# Antibody variants against the molybdopterin synthase sulfur carrier subunit

The target is the molybdopterin synthase sulfur carrier subunit from Pseudomonadota.

Target sequence: MLRVLFFGRIREELGCAHLSLEHDESTADLERLQQELVAANSEKWAQVLSADNIIRAVNQQVAQGNVALCDGDEVAFFPPVTGG

Starting antibody Fv, numbered sequentially along each chain: VH: QVQLQESGPGLVKPSQTLSLTCSFSGFSFTSSIIEVGWIRQPSGKGLEWLAYIYYRGSTNYNPSLKSRLTISKDTSKNQVSLKITSVTAADTAVYFCARALNNAVDYWGQGTLVTVSS VL: DIQMTQSTSSLSASVGDRVTITCRASQRIDGDVAWYQQKPGKAVKLLIYYTSWLQSGVPSRFSGSGSGTDYTLTISSLQQEDFATYFCQQDENDIWTFGQGTKLEIK

Here is the predicted structure of the unmutated complex.
Amino acid sequence: MLRVLFFGRIREELGCAHLSLEHDESTADLERLQQELVAANSEKWAQVLSADNIIRAVNQQVAQGNVALCDGDEVAFFPPVTGG
Amino acid sequence: QVQLQESGPGLVKPSQTLSLTCSFSGFSFTSSIIEVGWIRQPSGKGLEWLAYIYYRGSTNYNPSLKSRLTISKDTSKNQVSLKITSVTAADTAVYFCARALNNAVDYWGQGTLVTVSS
Amino acid sequence: DIQMTQSTSSLSASVGDRVTITCRASQRIDGDVAWYQQKPGKAVKLLIYYTSWLQSGVPSRFSGSGSGTDYTLTISSLQQEDFATYFCQQDENDIWTFGQGTKLEIK
């Protein structure tokens, strides 16, 4: 199982603070995970999760690019930090 | 058009195993996020979650009942089944099949009454 | 396990009243709270998810609010068809718990 957390405005835009889903080939990396979340939900999820400035973390470590996921991983989506 | 239909024995004697089947239609059980499972309600009481199963067979059980519960699926028949071992009068309830998406039960069956009586 | 407590088991009201039903979590939760309506002889119906999001097909007189430990369902102008039992629910740590229910009765 994977655990997914949404923070800040991301949770408010999606109407979801957390969820769990199976870890398998359809969720084997961050990009596949995001595709699975979008496929189960609305176009709003595609818009929110595809933003270039979203911060993604796996097990509390910020991910750069597409990262493989292991069973038991926790994935978090954060809004961008201010100050740029 | 999502429909969920429970099938159960109606009456079960104490110490026996209660078996329930949910037949569903109107959605594809192929998403890693969708859960199908069981919630029960004893007469005049609240709702108690029992178990859910995901498409690929991952299960989630109510910890207080886990030792007595087995949930399984037959995706070719669009069915999910629950077994409860060693039943007592406390297991008398209406049993609902349920579909969950995004942490909410968006579709419920009509429920089937199971009575545990000598 | 996180308990959800609906301190009011039964509430009497008249058509047209504003009704508020409350639910308290035993510890802070992240707002993935849902509300359900149950009537005899009918399937249970999802009304609200994620504290305040209205499920498709649910009348706009239903609304939800809350944060932390305290969550509410509000019916702004009670209709005859709204007399039912209402349950809150949360799923922190993949353990699903329901409130005990609040039965809304005609006065």
């Amino acid at each position: 199982m994977l655990r997914v957390l949404f923070f800040g405005r991301i949770r408010e835009e999606l109407g979801c603070a957390h969820l769990s889903l199976e870890h398998d080939e359809s969720t084997a990396d961050l990009e596949r995970l995001q595709q699975e979340l979008v496929a189960a939900n609305s176009e709003k999820w595609a818009q929110v999760l595809s933003a270039d400035n979203i911060i993604r973390a796996v097990n509390q470590q910020v991910a750069q690019g597409n990262v493989a996921l292991c069973d038991g991983d926790e994935v978090a989506f954060f809004p961008p930090v201010t100050g740029g | 058009q999502v429909q969920l239909q429970e099938s159960g024995p109606g009456l079960v004697k104490p110490s026996q195993t209660l078996s329930l089947t949910c037949s569903f239609s109107g959605f594809s059980f192929t998403s890693s996020i969708i859960e199908v499972g069981w919630i029960r309600q004893p007469s005049g009481k609240g709702l108690e979650w029992l178990a859910y199963i995901y498409y690929r067979g991952s299960t989630n059980y109510n910890p207080s009942l886990k030792s007595r519960l087995t949930i399984s699926k037959d995706t070719s028949k669009n069915q999910v089944s629950l077994k409860i071992t060693s039943v007592t009068a406390a297991d008398t309830a209406v049993y609902f099949c349920a579909r969950a998406l995004n942490n909410a039960v968006d579709y419920w069956g009509q429920g089937t009454l199971v009575t545990v009586s000598s | 396990d996180i308990q959800m407590t609906q301190s009011t088991s039964s509430l009497s009201a008249s058509v047209g009243d504003r009704v508020t039903i409350t639910c308290r979590a035993s510890q802070r939760i992240d707002g993935d709270v849902a509300w359900y309506q149950q009537k005899p002889g009918k399937a249970v119906k999802l009304l609200i998810y994620y504290t305040s999001w209205l499920q498709s097909g649910v009348p706009s007189r239903f609304s939800g609010s809350g944060s932390g430990t305290d969550y509410t369902l509000t019916i702004s102008s009670l209709q005859q068809e709204d007399f039912a039992t209402y349950f809150c629910q949360q799923d922190e740590n993949d353990i699903w718990t329901f409130g005990q229910g609040t039965k809304l009765e005609i006065k």

Every structure and outcome here reflects a computed view of the interface, not a laboratory measurement.

## The light-chain loops and CDR-H2

What does VL Y50→V do, where tyrosine lies against target R11, E12 and G15 to A17 and hydrogen-bonds to E12?

It ranks lower than the starting design, which remains the current lead. Valine only grazes the patch, the antibody shifts, and VH S32 loses hydrogen bonds. The smaller side chain probably cannot span this surface.

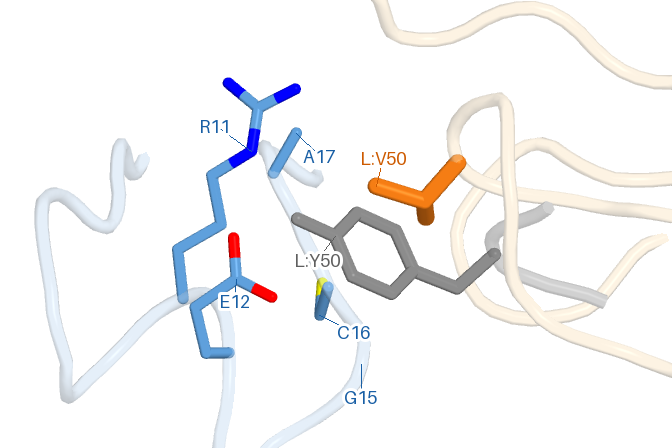
VL Y50→V, with the old side chain gray, the new one orange, and target R11, E12 and G15 to A17 blue. Each close-up shows one of several predicted models, with close polar atoms joined by dashes; only those that persist from model to model count as bonds in the text.

VL D32 hydrogen-bonds to the backbone of target A17 and H18 and to the H18 side chain. How does D32→I fare?

It ranks far lower, and the antibody cannot be placed reliably. Isoleucine's side chain forms no hydrogen bonds, so it likely leaves those target groups without a partner.

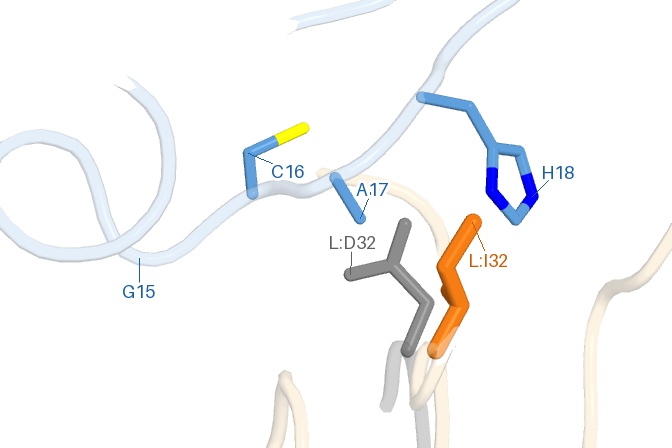
VL D32→I overlaid on the earlier pose, beside target G15 to H18.

What about VH S58→N, at a serine that touches target M1 and hydrogen-bonds to E22?

This step ranks lower. Asparagine keeps the local contacts, while VL D32 no longer rests against target H18. The contacts do not clearly explain the drop.

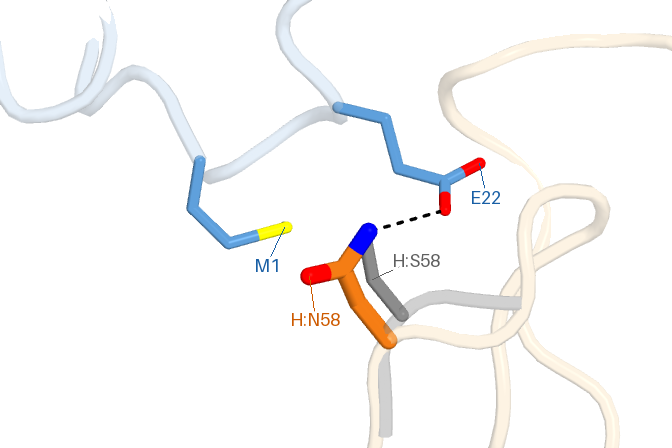
VH S58→N beside target M1 and E22.

What happens when VL Y50→E replaces the ring covering target R11, E12 and G15 to A17?

The design ranks far lower, with no dependable binding arrangement. Glutamate lacks the broad aromatic face, and its charge may be repelled by target E12.

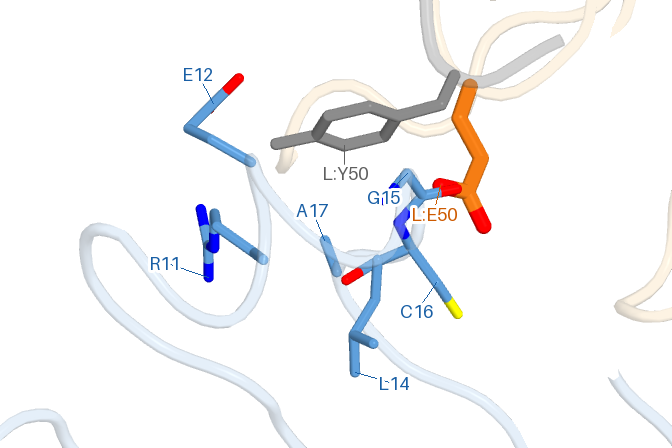
VL Y50→E overlaid on the earlier pose, near target R11, E12 and L14 to A17.

## The heavy-chain loops and CDR-L1

VH N103 hydrogen-bonds to the backbone of target H18. What follows from N103→Y?

The variant ranks far lower, and its placement is uncertain. Tyrosine is probably too bulky to sit so close to the target's main chain.

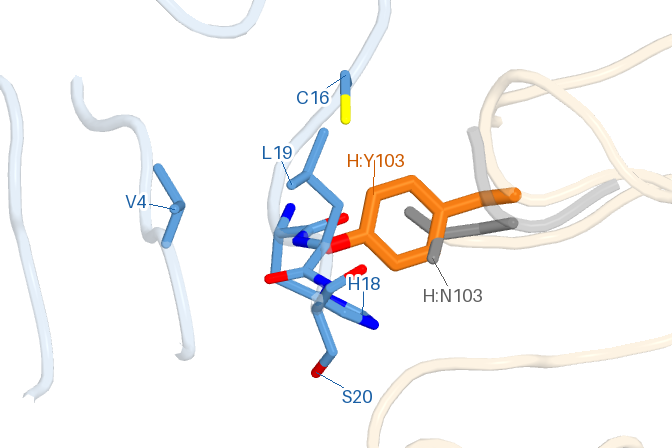
VH N103→Y overlaid on the earlier pose, near target H18, L19 and S20.

How does VH Y54→R compare, given that tyrosine leans on target M1 and E22?

It ranks about level, so the current lead stays. Arginine keeps both neighbors and bonds to the backbone of target S20. VH S32 gains a bond to target E36 but loses those to E22 and S26, and VH Y55 loses its bond to E22. Gains and losses appear to cancel.

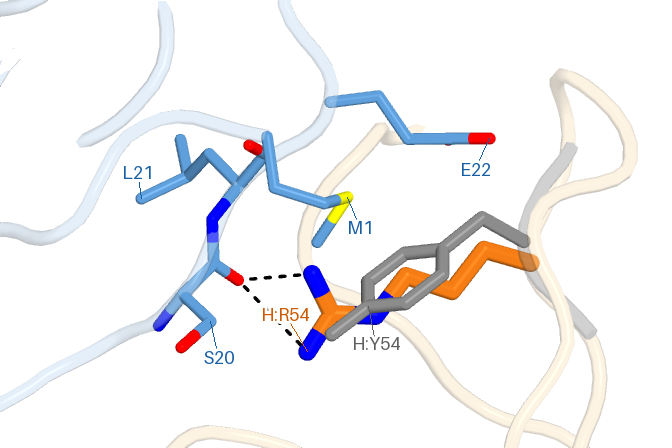
VH Y54→R with target M1 and S20 to E22.

What comes of VH N102→S, where asparagine hydrogen-bonds to target N41?

It ranks far lower and yields no trustworthy complex. Serine may be too short to fill asparagine's place, or it may alter the loop's shape.

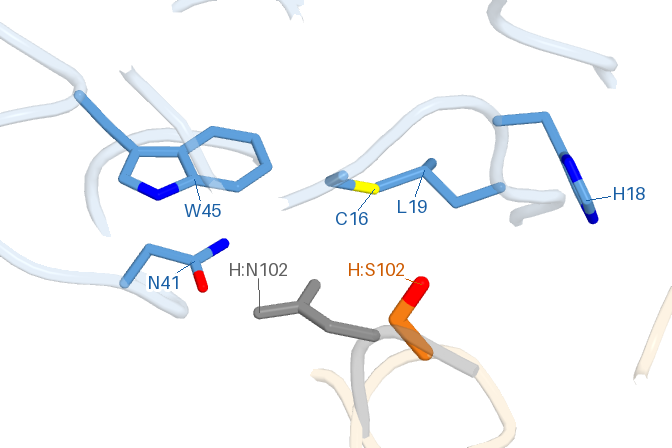
VH N102→S overlaid on the earlier pose, near target L19, N41 and W45.

And VL D32→H, at the aspartate bonded to target A17 and H18?

This ranks far lower too, leaving the antibody's position unresolved. Since polar histidine and nonpolar isoleucine both fare badly, the site seems to need aspartate's compact shape, its charge, or both.

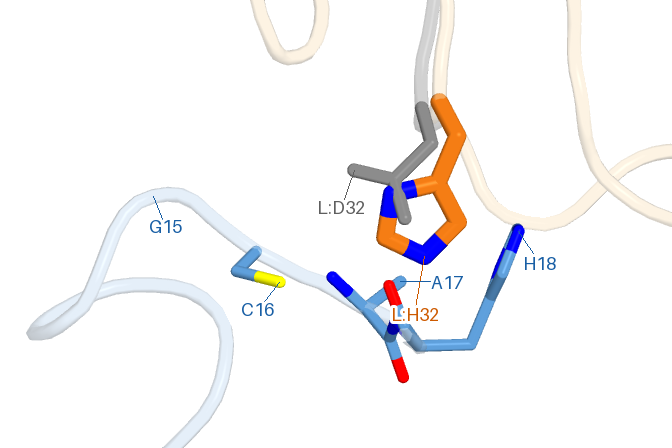
VL D32→H overlaid on the earlier pose, beside target G15 to H18.

VH I33 rests against target A40. Where does I33→Y leave the design?

It ranks lower. Tyrosine reaches target L19, L21, E36 and L37 as well as A40, and bonds to N41 and the L37 backbone. However, VL D32 loses its bonds to the target backbone and VL D30 leaves target A17. The ring may nudge the light chain out of register.

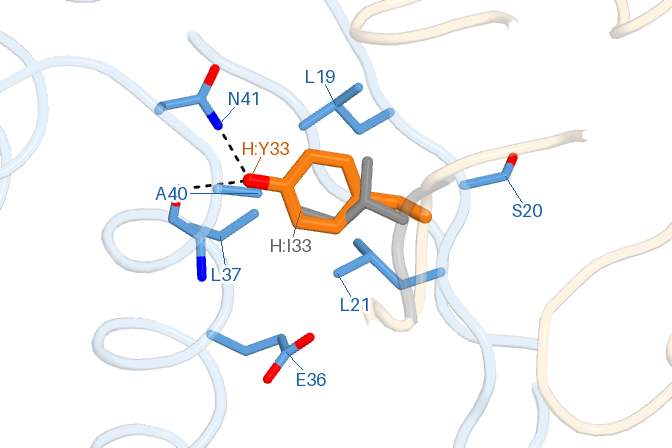
VH I33→Y among target L19, L21, E36, L37, A40 and N41.

## CDR-L3, CDR-H1 and CDR-H3

What is the effect of VL D91→N, which neutralizes an aspartate hydrogen-bonded to target H18?

The variant ranks higher and becomes the current lead. Asparagine only brushes H18, but VL D30 trades target A17 and H18 for a salt bridge with R11, and the VL E92 backbone bonds to target R3. Removing a charge from this acidic cluster may let its neighbors settle more favorably.

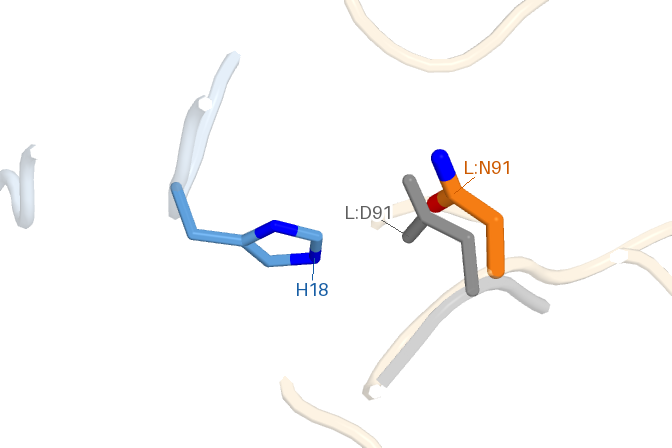
VL D91→N beside target H18.

VH S32 touches target L21 and hydrogen-bonds to E22, S26 and E36, partly through its backbone. What does S32→A do?

It ranks far lower than the current lead, with no reliable placement. Alanine probably gives up the hydroxyl's bonding without offering enough contact surface in return.

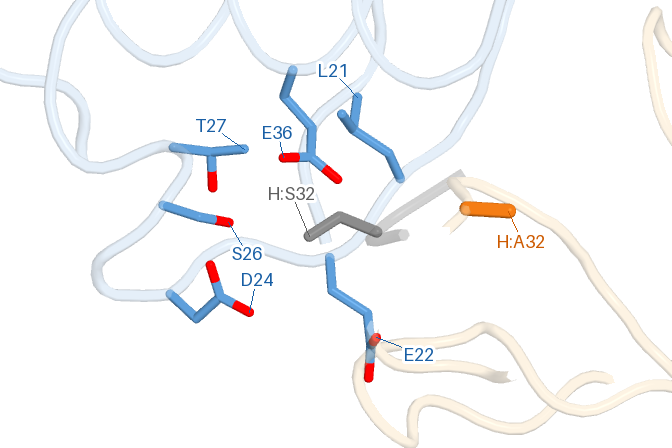
VH S32→A overlaid on the earlier pose, near target L21, E22, S26 and E36.

What if VH N102→D puts a charge on the residue bonded to target N41?

The design ranks lower. Aspartate meets target W45 instead. VH S31 and S32 gain hydrogen bonds, but VL D30, D32 and Y50 each lose some contact. Together with the serine result, this suggests that both asparagine's size and its neutrality matter.

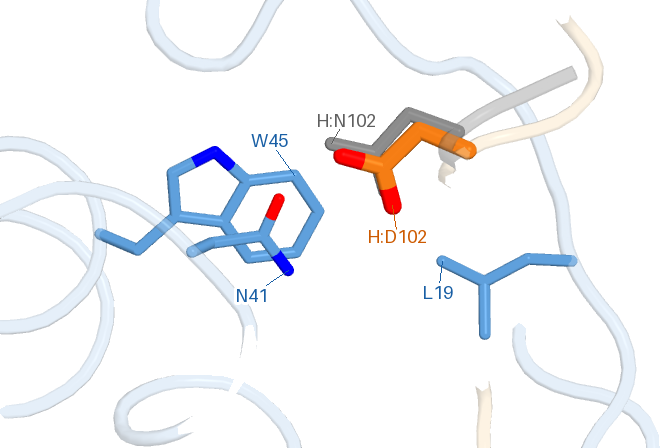
VH N102→D with target L19, N41 and W45.

With VL N91 in place, how does VH N103→Y fare at the asparagine bonded to target H18's backbone?

Once more it ranks far lower, and no convincing complex emerges. The same result in both backgrounds points to a local problem, plausibly crowding.

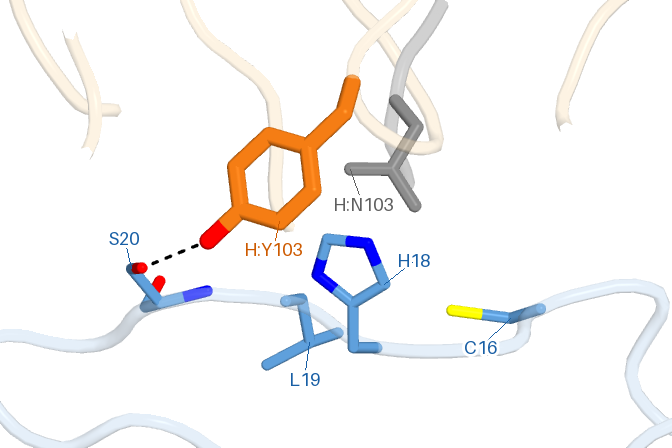
VH N103→Y near target C16 and H18 to S20.

## Around target E22 and E36

What happens with VH S58→W, where serine holds target E22 through both backbone and side chain?

This step ranks far lower. Tryptophan touches target M1 and E22 and keeps the backbone bond, but the side-chain bond disappears and VH S32 leaves target L21. As asparagine also ranks lower despite keeping that bond, small size probably matters here.

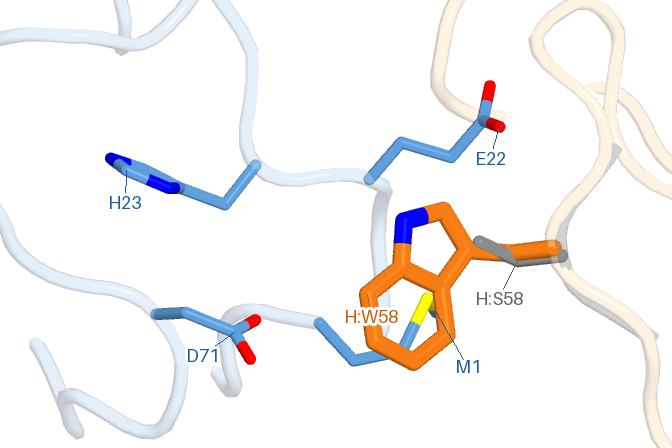
VH S58→W with target M1, E22, H23 and D71.

VH Y55 bonds to target E22 through its backbone. How does Y55→S compare?

It ranks higher and joins VL N91 in the current lead. The contacts are unchanged and do not explain the gain, though a small polar residue may suit this loop better.

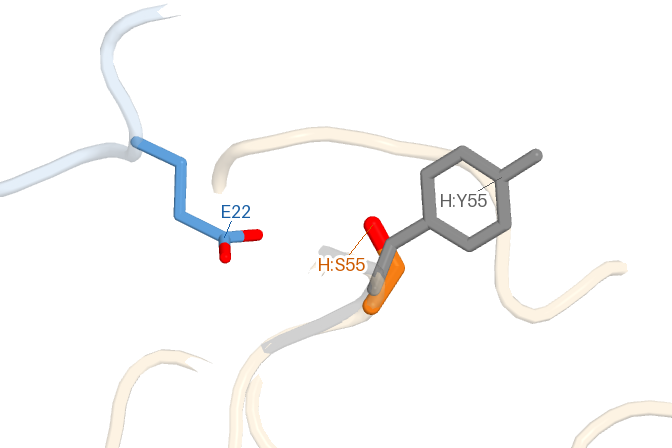
VH Y55→S beside target E22.

What about VH S32→M, replacing the serine that touches target L21 and bonds to E22, S26 and E36?

The substitution ranks higher and is carried forward. Methionine gives up those bonds and lies against target E22, T27 and E36. VH Y54 gains contact with target S20, while VH N103 and VL N91 engage H18 more fully. VH I33 loses target L21, VL Y50 loses A17, and VH N102 loses its bond to N41. Unlike alanine, methionine may repay the lost bonds with longer reach.

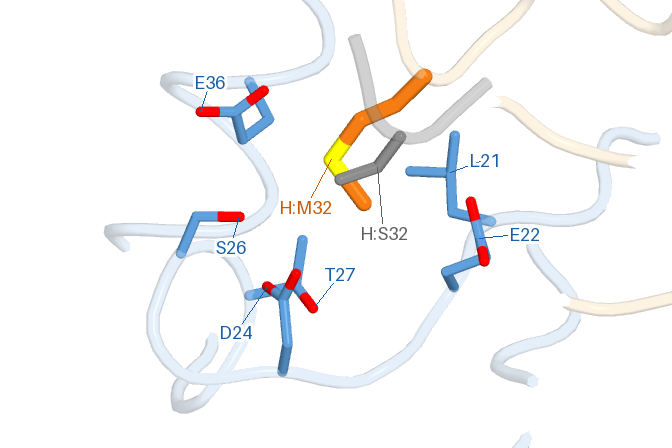
VH S32→M among target L21, E22, S26, T27 and E36.

Next to VH M32, what does VH I33→Y do, now that isoleucine touches target L19 and A40?

It ranks lower, so isoleucine stays. Tyrosine adds contact with target L21, E36 and L37 and bonds to the backbone of E36 and L37. These contacts do not account for the drop, although the ring may strain the fit in both backgrounds.

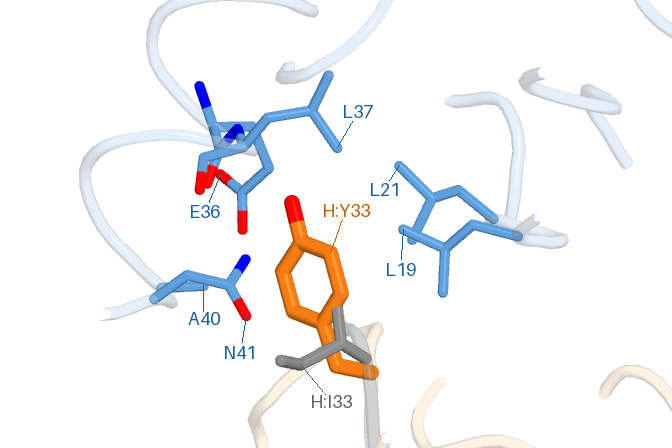
VH I33→Y among target L19, L21, E36, L37 and A40.

## The whole interface

The best design overall carries VL D91→N, VH Y55→S and VH S32→M. It ranks far higher than the start, and its interface is predicted with confidence.

Its sequence: VH: QVQLQESGPGLVKPSQTLSLTCSFSGFSFTSMIIEVGWIRQPSGKGLEWLAYIYSRGSTNYNPSLKSRLTISKDTSKNQVSLKITSVTAADTAVYFCARALNNAVDYWGQGTLVTVSS VL: DIQMTQSTSSLSASVGDRVTITCRASQRIDGDVAWYQQKPGKAVKLLIYYTSWLQSGVPSRFSGSGSGTDYTLTISSLQQEDFATYFCQQNENDIWTFGQGTKLEIK

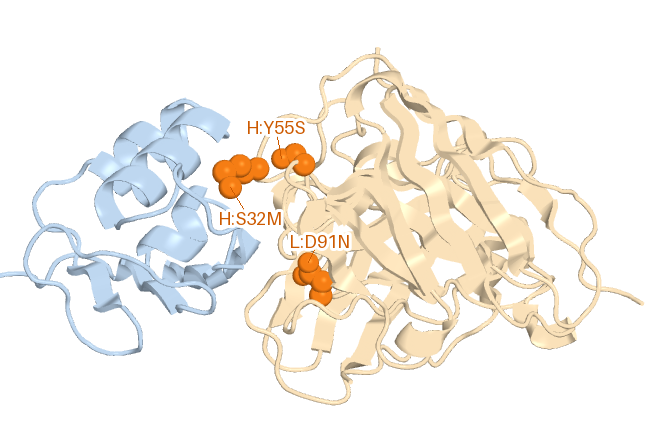
The final complex, with the target pale blue, the antibody pale orange and the side chains that differ from the start as orange spheres.

What does this target want from a binder?

Along target A17 and H18, the predictions favor compact hydrogen-bonding side chains: aspartate at VL 32 and asparagine at VL 91 and VH 103. Over target R11 to C16 they favor aromatic cover from VL Y50, alongside the untested VL W53. Salt bridges from VL D30 to target R11, VL D94 to R3 and VH R56 to D24 are also modelled, but no substitution tests them.

Target E22 is cradled by the backbone of VH 55 to 58, with serine preferred at both ends. Near target E36 and A40, the predictions favor flexible methionine at VH 32 and isoleucine at VH 33. Asparagine outranks both alternatives tried at VH 102, even though its bond to target N41 is absent from the best design.

The predictions disfavor large rings at VH 33, 58 and 103, alanine at VH 32, valine or glutamate at VL 50, and isoleucine or histidine at VL 32. Extra contacts at one position do not ensure a higher rank, so each substitution is best judged across both chains.